# Editing a nanobody against a bacterial hemagglutinin

The target, a hemagglutinin from a Sphingobacteriaceae bacterium: MKKVFLPLLLLSGFVAKAQNTSKSYIDKYKDAAISIMHDYGIPASVTLAIAMHESGSGNSKLARQNNNQFGMKGRHSYKTYDSVLESFEDFARIISKRNLSDKFDSFDYKGWAKGIQRGGYASSGKWSSQVLSLIKKFSLNDLDEKPDDSQ

The starting binder, a 126-residue nanobody: EVQLQASGGGLVQAGGSLRLSCAASGRTESIYTVAWFRQAPGKEREFVTAIIWESGRTSYTDSVKGRFTISRDNAKNTVYLEMNSLKPEDTAVYYCATRTGLVVGRRYAASEYDYWGQGTQVTVSS

The site is largely helical. The nanobody's CDR1 and CDR2 loops sit around target Asp39 and Tyr40, while CDR3 lies along target Asp31 to Asp39 and reaches Glu89. Numbering runs sequentially along each chain, without an antibody scheme.

All structures and binding effects here are computed, not measured. Each round edits the best binder so far, the incumbent, and is compared with it.

## Tyr32→Val

In the model, does Tyr32→Val tighten or loosen the complex? It loosens it. In CDR1, Tyr32 hydrogen-bonds to target Asp39 and rests against Tyr40 and Glu89. Valine, shorter and without a hydroxyl, keeps only the Glu89 contact. Small gains in CDR2 apparently cannot compensate.

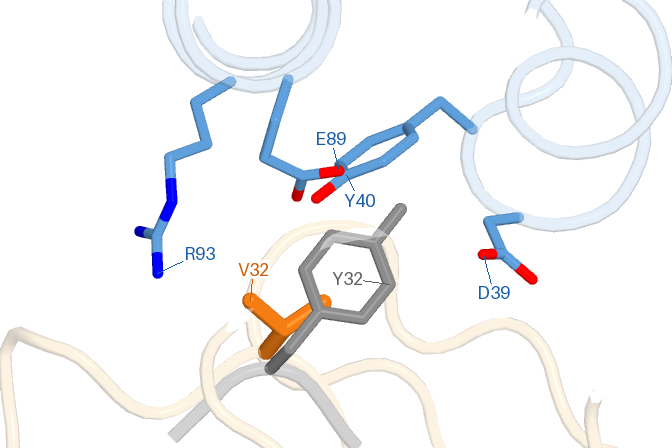
Tyr32→Val near target Asp39, Tyr40 and Glu89, with the old side chain gray, the new one orange and target residues blue. Here and below, any dashes link polar atoms that lie close in one sampled model; the text goes by what most predictions agree on, which may be fewer bonds.

## Arg57→Lys/Val103→Trp

Is the nanobody predicted to bind worse after Arg57→Lys/Val103→Trp? Yes, far worse. Arg57 in CDR2 had hydrogen-bonded to the backbone of target His38, and the backbone of Val103 in CDR3 to target Ser35. The variant has no reliable placement, and neither edit can be blamed alone.

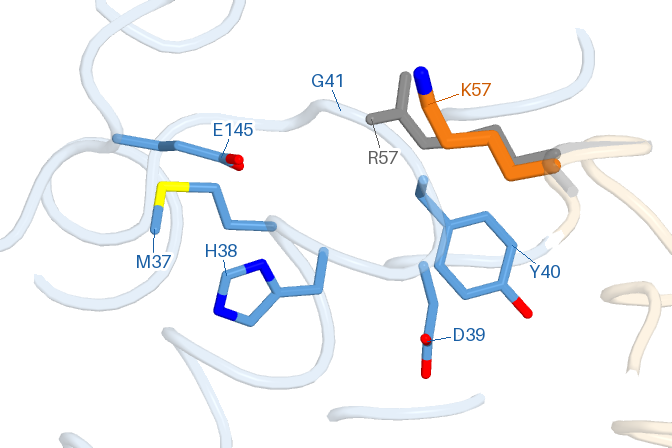
Arg57→Lys beside target His38, Asp39, Tyr40 and Gly41.

## Ser55→Gly/Leu102→Ile

If only predicted gains are worth keeping, does Ser55→Gly/Leu102→Ile qualify? It doesn't; binding is about flat. Glycine in CDR2 gives up serine's hydrogen bond to the backbone of target Asp39. Isoleucine in CDR3 trades target Ser35 and Ile36 for Ala32. New contacts, including a salt bridge from binder Glu54 to target Lys97, may balance the losses.

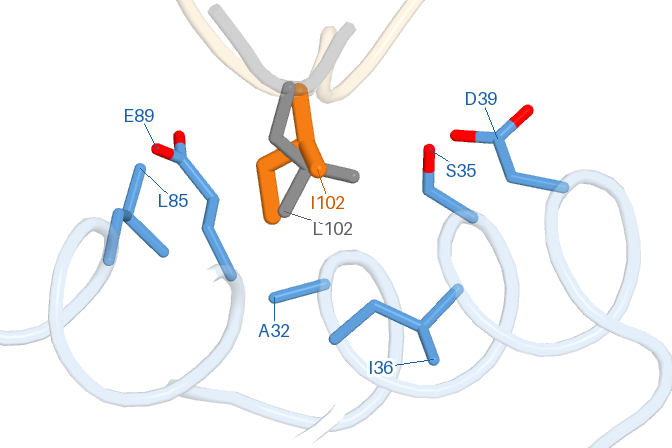
Leu102→Ile among target Ala32, Ser35, Ile36 and Glu89.

## Leu102→Ile

Suppose Leu102→Ile comes alone: is binding predicted to drop? Yes. Isoleucine keeps the backbone hydrogen bond to target Glu89 but loses leucine's contact with Ser35 and Ile36. Branching closer to the backbone probably suits this spot less well. The comparison suggests that Gly55 offset the cost in the previous round.

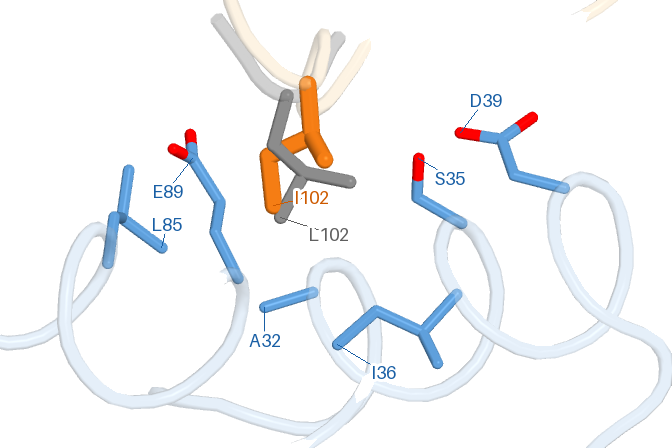
Leu102→Ile on its own, near target Ser35, Ile36 and Glu89.

## Gly101→Lys

Does Gly101→Lys tighten or loosen the modelled complex? It tightens it, and the variant becomes the incumbent. Both glycine and lysine at this CDR3 position only graze target Glu89, so direct contacts do not explain the gain. A positive charge near the acidic target residues Glu86 and Glu89 plausibly helps.

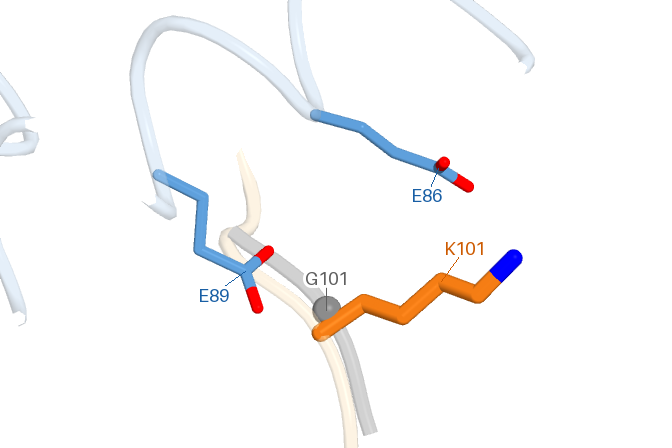
Gly101→Lys beside target Glu86 and Glu89.

## Glu54→Asp/Glu112→Gln

Does Glu54→Asp/Glu112→Gln leave a worse binder than the incumbent? No, it is predicted to bind better, and both edits carry forward. In CDR2, Glu54 lay against target Tyr40 and Arg93, whereas the shorter aspartate forms a salt bridge with Arg93. Position 112 in CDR3 has no lasting target contact either way, though glutamine removes a negative charge from a binder facing an acidic site. Either edit could contribute.

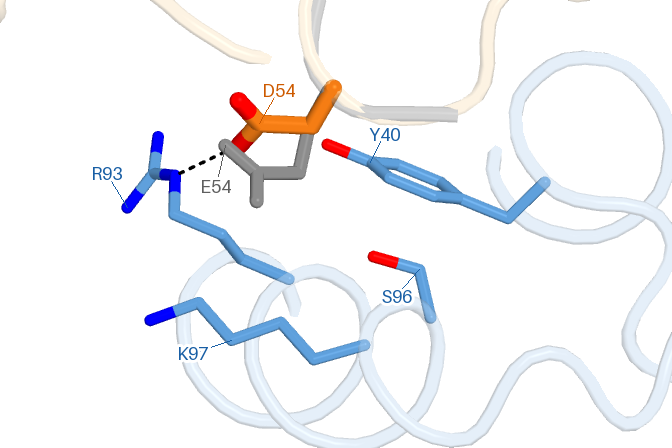
Glu54→Asp near target Tyr40 and Arg93.

## Val104→Asn

Does Val104→Asn earn a place by improving predicted binding? It doesn't; binding goes down. Val104 in CDR3 nestles against target Asp31, Ala32 and Leu85. Asparagine adds hydrogen bonds to the backbone of target Lys28 and Ala32, but the Asp31 contact goes, and binder Tyr108 leaves target Ser150. Shedding water to put an amide against alanine and leucine may cost more than those bonds repay.

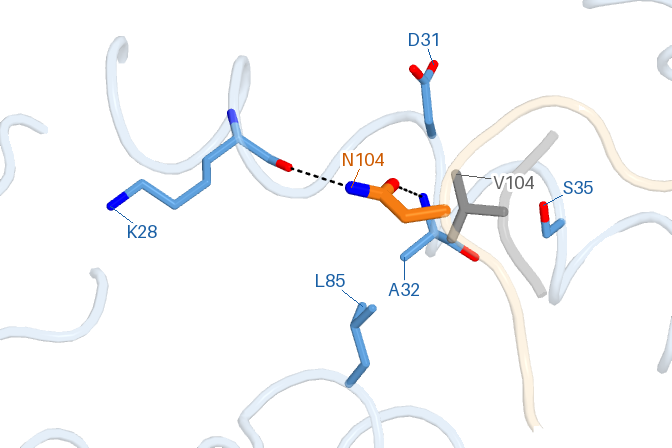
Val104→Asn among target Lys28, Asp31, Ala32 and Leu85.

## Ile52→Leu

With Ile52→Leu, is binding expected to fall? Yes, steeply. Both side chains at this CDR2 position touch target Asp39, but with leucine, binder Arg57 loses its own contact with that residue. Isoleucine's shape may help position its neighbour, though the contacts hardly account for so large a fall.

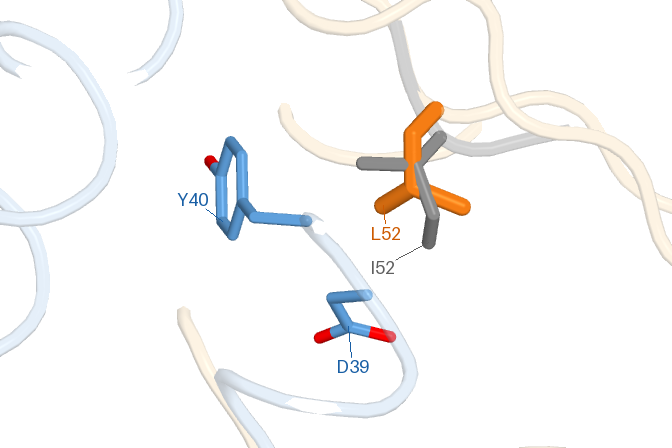
Ile52→Leu next to target Asp39 and Tyr40.

## Arg57→Leu

In the model, does Arg57→Leu strengthen or weaken the complex? It weakens it greatly. Arginine bonded to the backbone of target His38 and lay along Asp39, Tyr40 and Gly41. Leucine's side chain cannot hydrogen-bond, and the nanobody adopts a different pose, with Leu57 against target Asp108, Tyr109 and Lys110. Arg57 thus seems to help anchor the original pose.

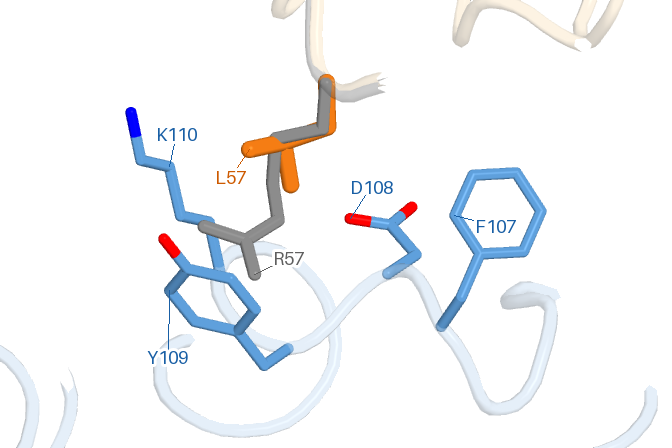
Arg57→Leu near target Asp108, Tyr109 and Lys110, with the old binder laid onto the new pose.

## Tyr32→Glu/Leu102→Ser

Is predicted binding worse after Tyr32→Glu/Leu102→Ser? Yes, much worse, and the model finds no dependable pose. Glutamate would put a negative charge where tyrosine met target Asp39 and Glu89, while serine would remove leucine's nonpolar contact with target Ile36. Both are plausible harms, but this round cannot separate them.

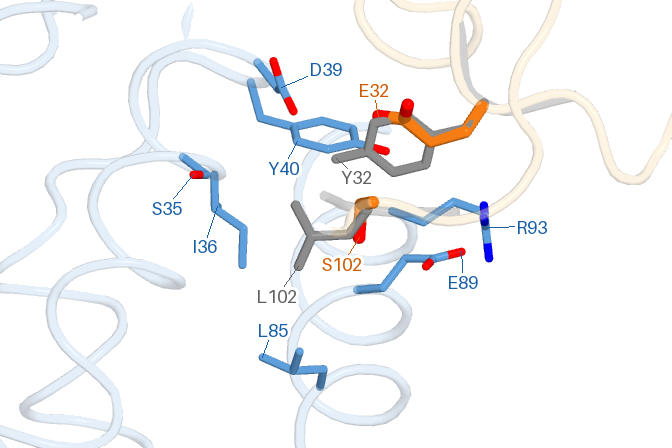
Tyr32→Glu/Leu102→Ser laid onto the earlier design's pose, near target Ile36, Asp39, Tyr40 and Glu89.

## Lys101→Arg

On a budget that covers only predicted improvements, does Lys101→Arg qualify? It doesn't; binding stays about level, so lysine remains. Arginine forms salt bridges with target Glu86 and Glu89, which lysine only brushes here, and binder Tyr108 gains contact with target Asp148. The tie suggests that the shared positive charge matters more than the exact pairing.

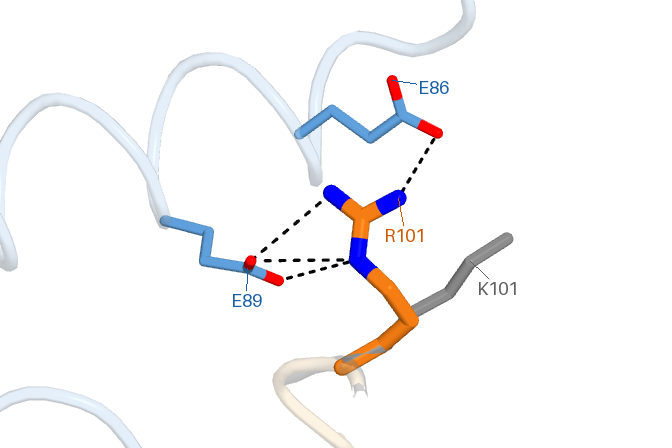
Lys101→Arg facing target Glu86 and Glu89.

## Tyr108→Phe

Assume Tyr108→Phe is introduced: does predicted binding drop? No, it holds about steady, and the incumbent stays. Tyrosine in CDR3 leans on target Ser150 and Gln151, at the end of the chain, and phenylalanine keeps only Ser150. The hydroxyl appears to add little in this design.

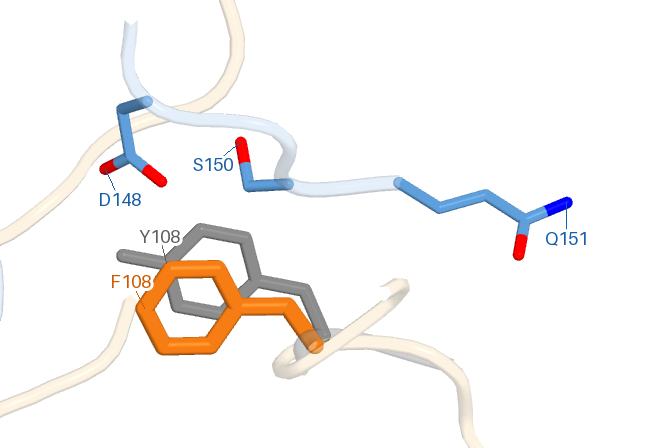
Tyr108→Phe near target Asp148, Ser150 and Gln151.

## Val104→Tyr

Does Val104→Tyr make the computed complex tighter or looser? Much looser. Tyrosine touches the same target residues as valine, Asp31, Ala32 and Leu85, so the contacts leave the loss unexplained. Together with the asparagine result, it suggests a spot suited to a compact, nonpolar side chain.

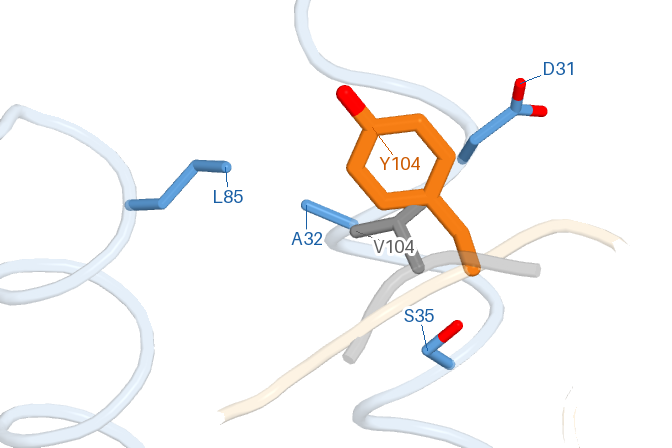
Val104→Tyr against target Asp31, Ala32 and Leu85.

## Leu102→His

Does Leu102→His make a worse binder in the model? Yes, far worse. Leucine sat against target Ile36 and Glu89, and with histidine no trustworthy pose emerges. A flat, polar ring probably fits poorly here. Since even isoleucine fell short on its own, both shape and nonpolar character seem to matter.

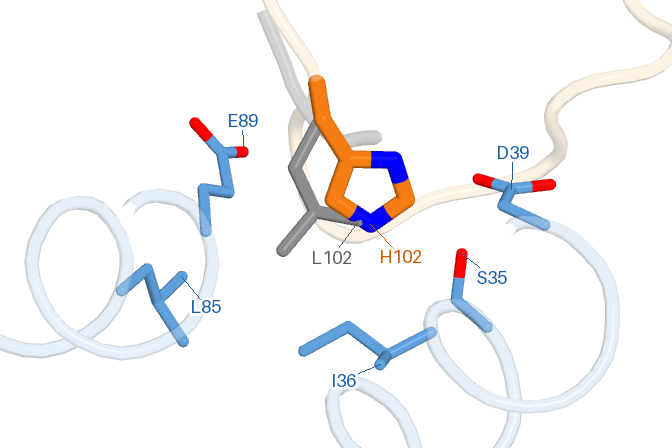
Leu102→His near target Ile36 and Glu89.

## Arg107→Lys

Does Arg107→Lys count as a predicted improvement? It does; binding goes up, and this variant is the new incumbent. Arginine in CDR3 touched target Ser35 and formed salt bridges with Asp39 and Asp148. Lysine keeps those bridges and adds hydrogen bonds to both the side chain and backbone of Ser35, perhaps because its compact tip fits better. Elsewhere, the backbone of binder Ile31 gains a hydrogen bond to target Arg93.

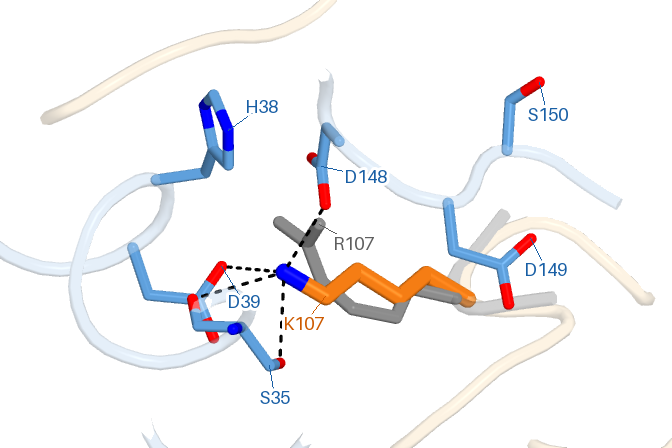
Arg107→Lys among target Ser35, Asp39 and Asp148.

## Ser55→Thr

Would Ser55→Thr lower predicted binding? No, it stays about the same, and serine is retained. Threonine preserves the hydrogen bond to the backbone of target Asp39 and the contact with Tyr40. Binder Asp54 gains a hydrogen bond to target Tyr40, while binder Ile52, Arg57 and Lys107 give up some interactions. The changes appear to cancel.

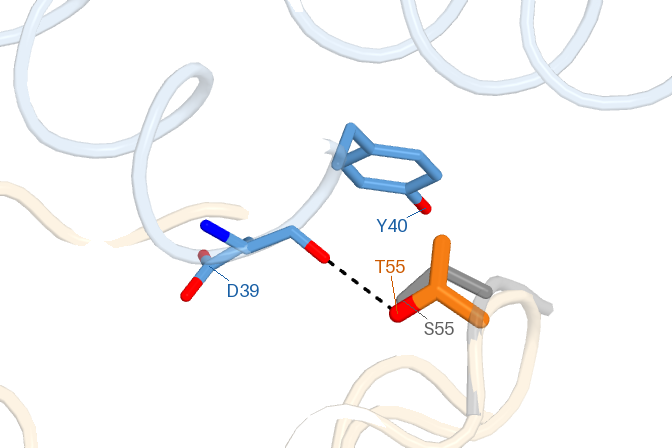
Ser55→Thr beside target Asp39 and Tyr40.

## Arg106→Leu

Does Arg106→Leu firm up or loosen the modelled complex? It loosens it. Arginine in CDR3 rests against target Gln151, while leucine finds no stable partner. Neighbouring binder Lys107 also loses part of its hold on target Ser35 and Asp148. A long, positive side chain may help keep the loop against the target's acidic tail.

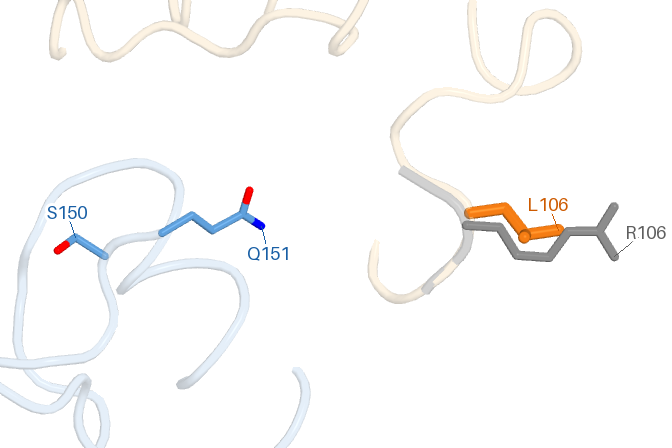
Arg106→Leu near target Ser150 and Gln151.

## What this target wants

The best design carries Glu54→Asp/Gly101→Lys/Arg107→Lys/Glu112→Gln. It is predicted to bind far better than the starting nanobody, with a confidently modelled interface.

Its sequence: EVQLQASGGGLVQAGGSLRLSCAASGRTESIYTVAWFRQAPGKEREFVTAIIWDSGRTSYTDSVKGRFTISRDNAKNTVYLEMNSLKPEDTAVYYCATRTKLVVGRKYAASQYDYWGQGTQVTVSS

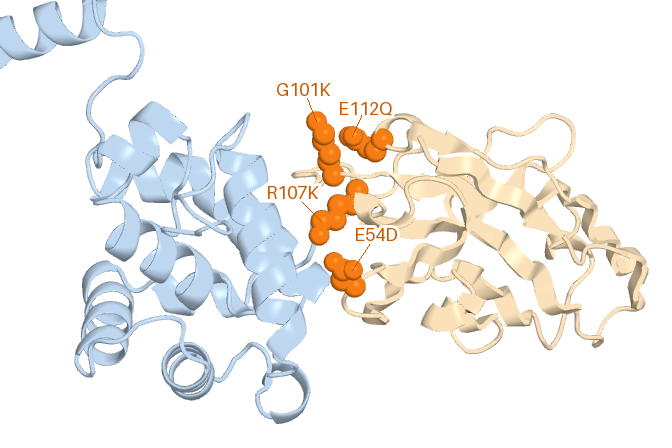
The whole final complex, with the target pale blue, the binder pale orange and the side chains that differ from the start as orange spheres.

The predictions favor a binder that surrounds target Asp39 and Tyr40 with Tyr32's ring and hydroxyl, Ile52's particular shape and Arg57's long, hydrogen-bonding side chain. In CDR3 they favor closely fitted nonpolar residues, with Leu102 against target Ile36 and Val104 against target Ala32 and Leu85. Backbone hydrogen bonds from binder positions 102 and 103 reach target Glu89 and Ser35.

They also favor complementary charge: lysine or arginine at binder position 101 near target Glu86, lysine at 107 between target Asp39 and Asp148, and arginine at 106 by the tail. Binder Asp54 pairs with target Arg93, although its benefit is seen only together with Gln112. The binder tolerates threonine at 55 and phenylalanine at 108.

The predictions argue against shrinking binder Tyr32, putting leucine at 57 or 106, or placing polar or aromatic side chains at 102 and 104. Even exchanging leucine and isoleucine at 52 or 102 is costly on its own, and extra hydrogen bonds or salt bridges do not guarantee a predicted gain.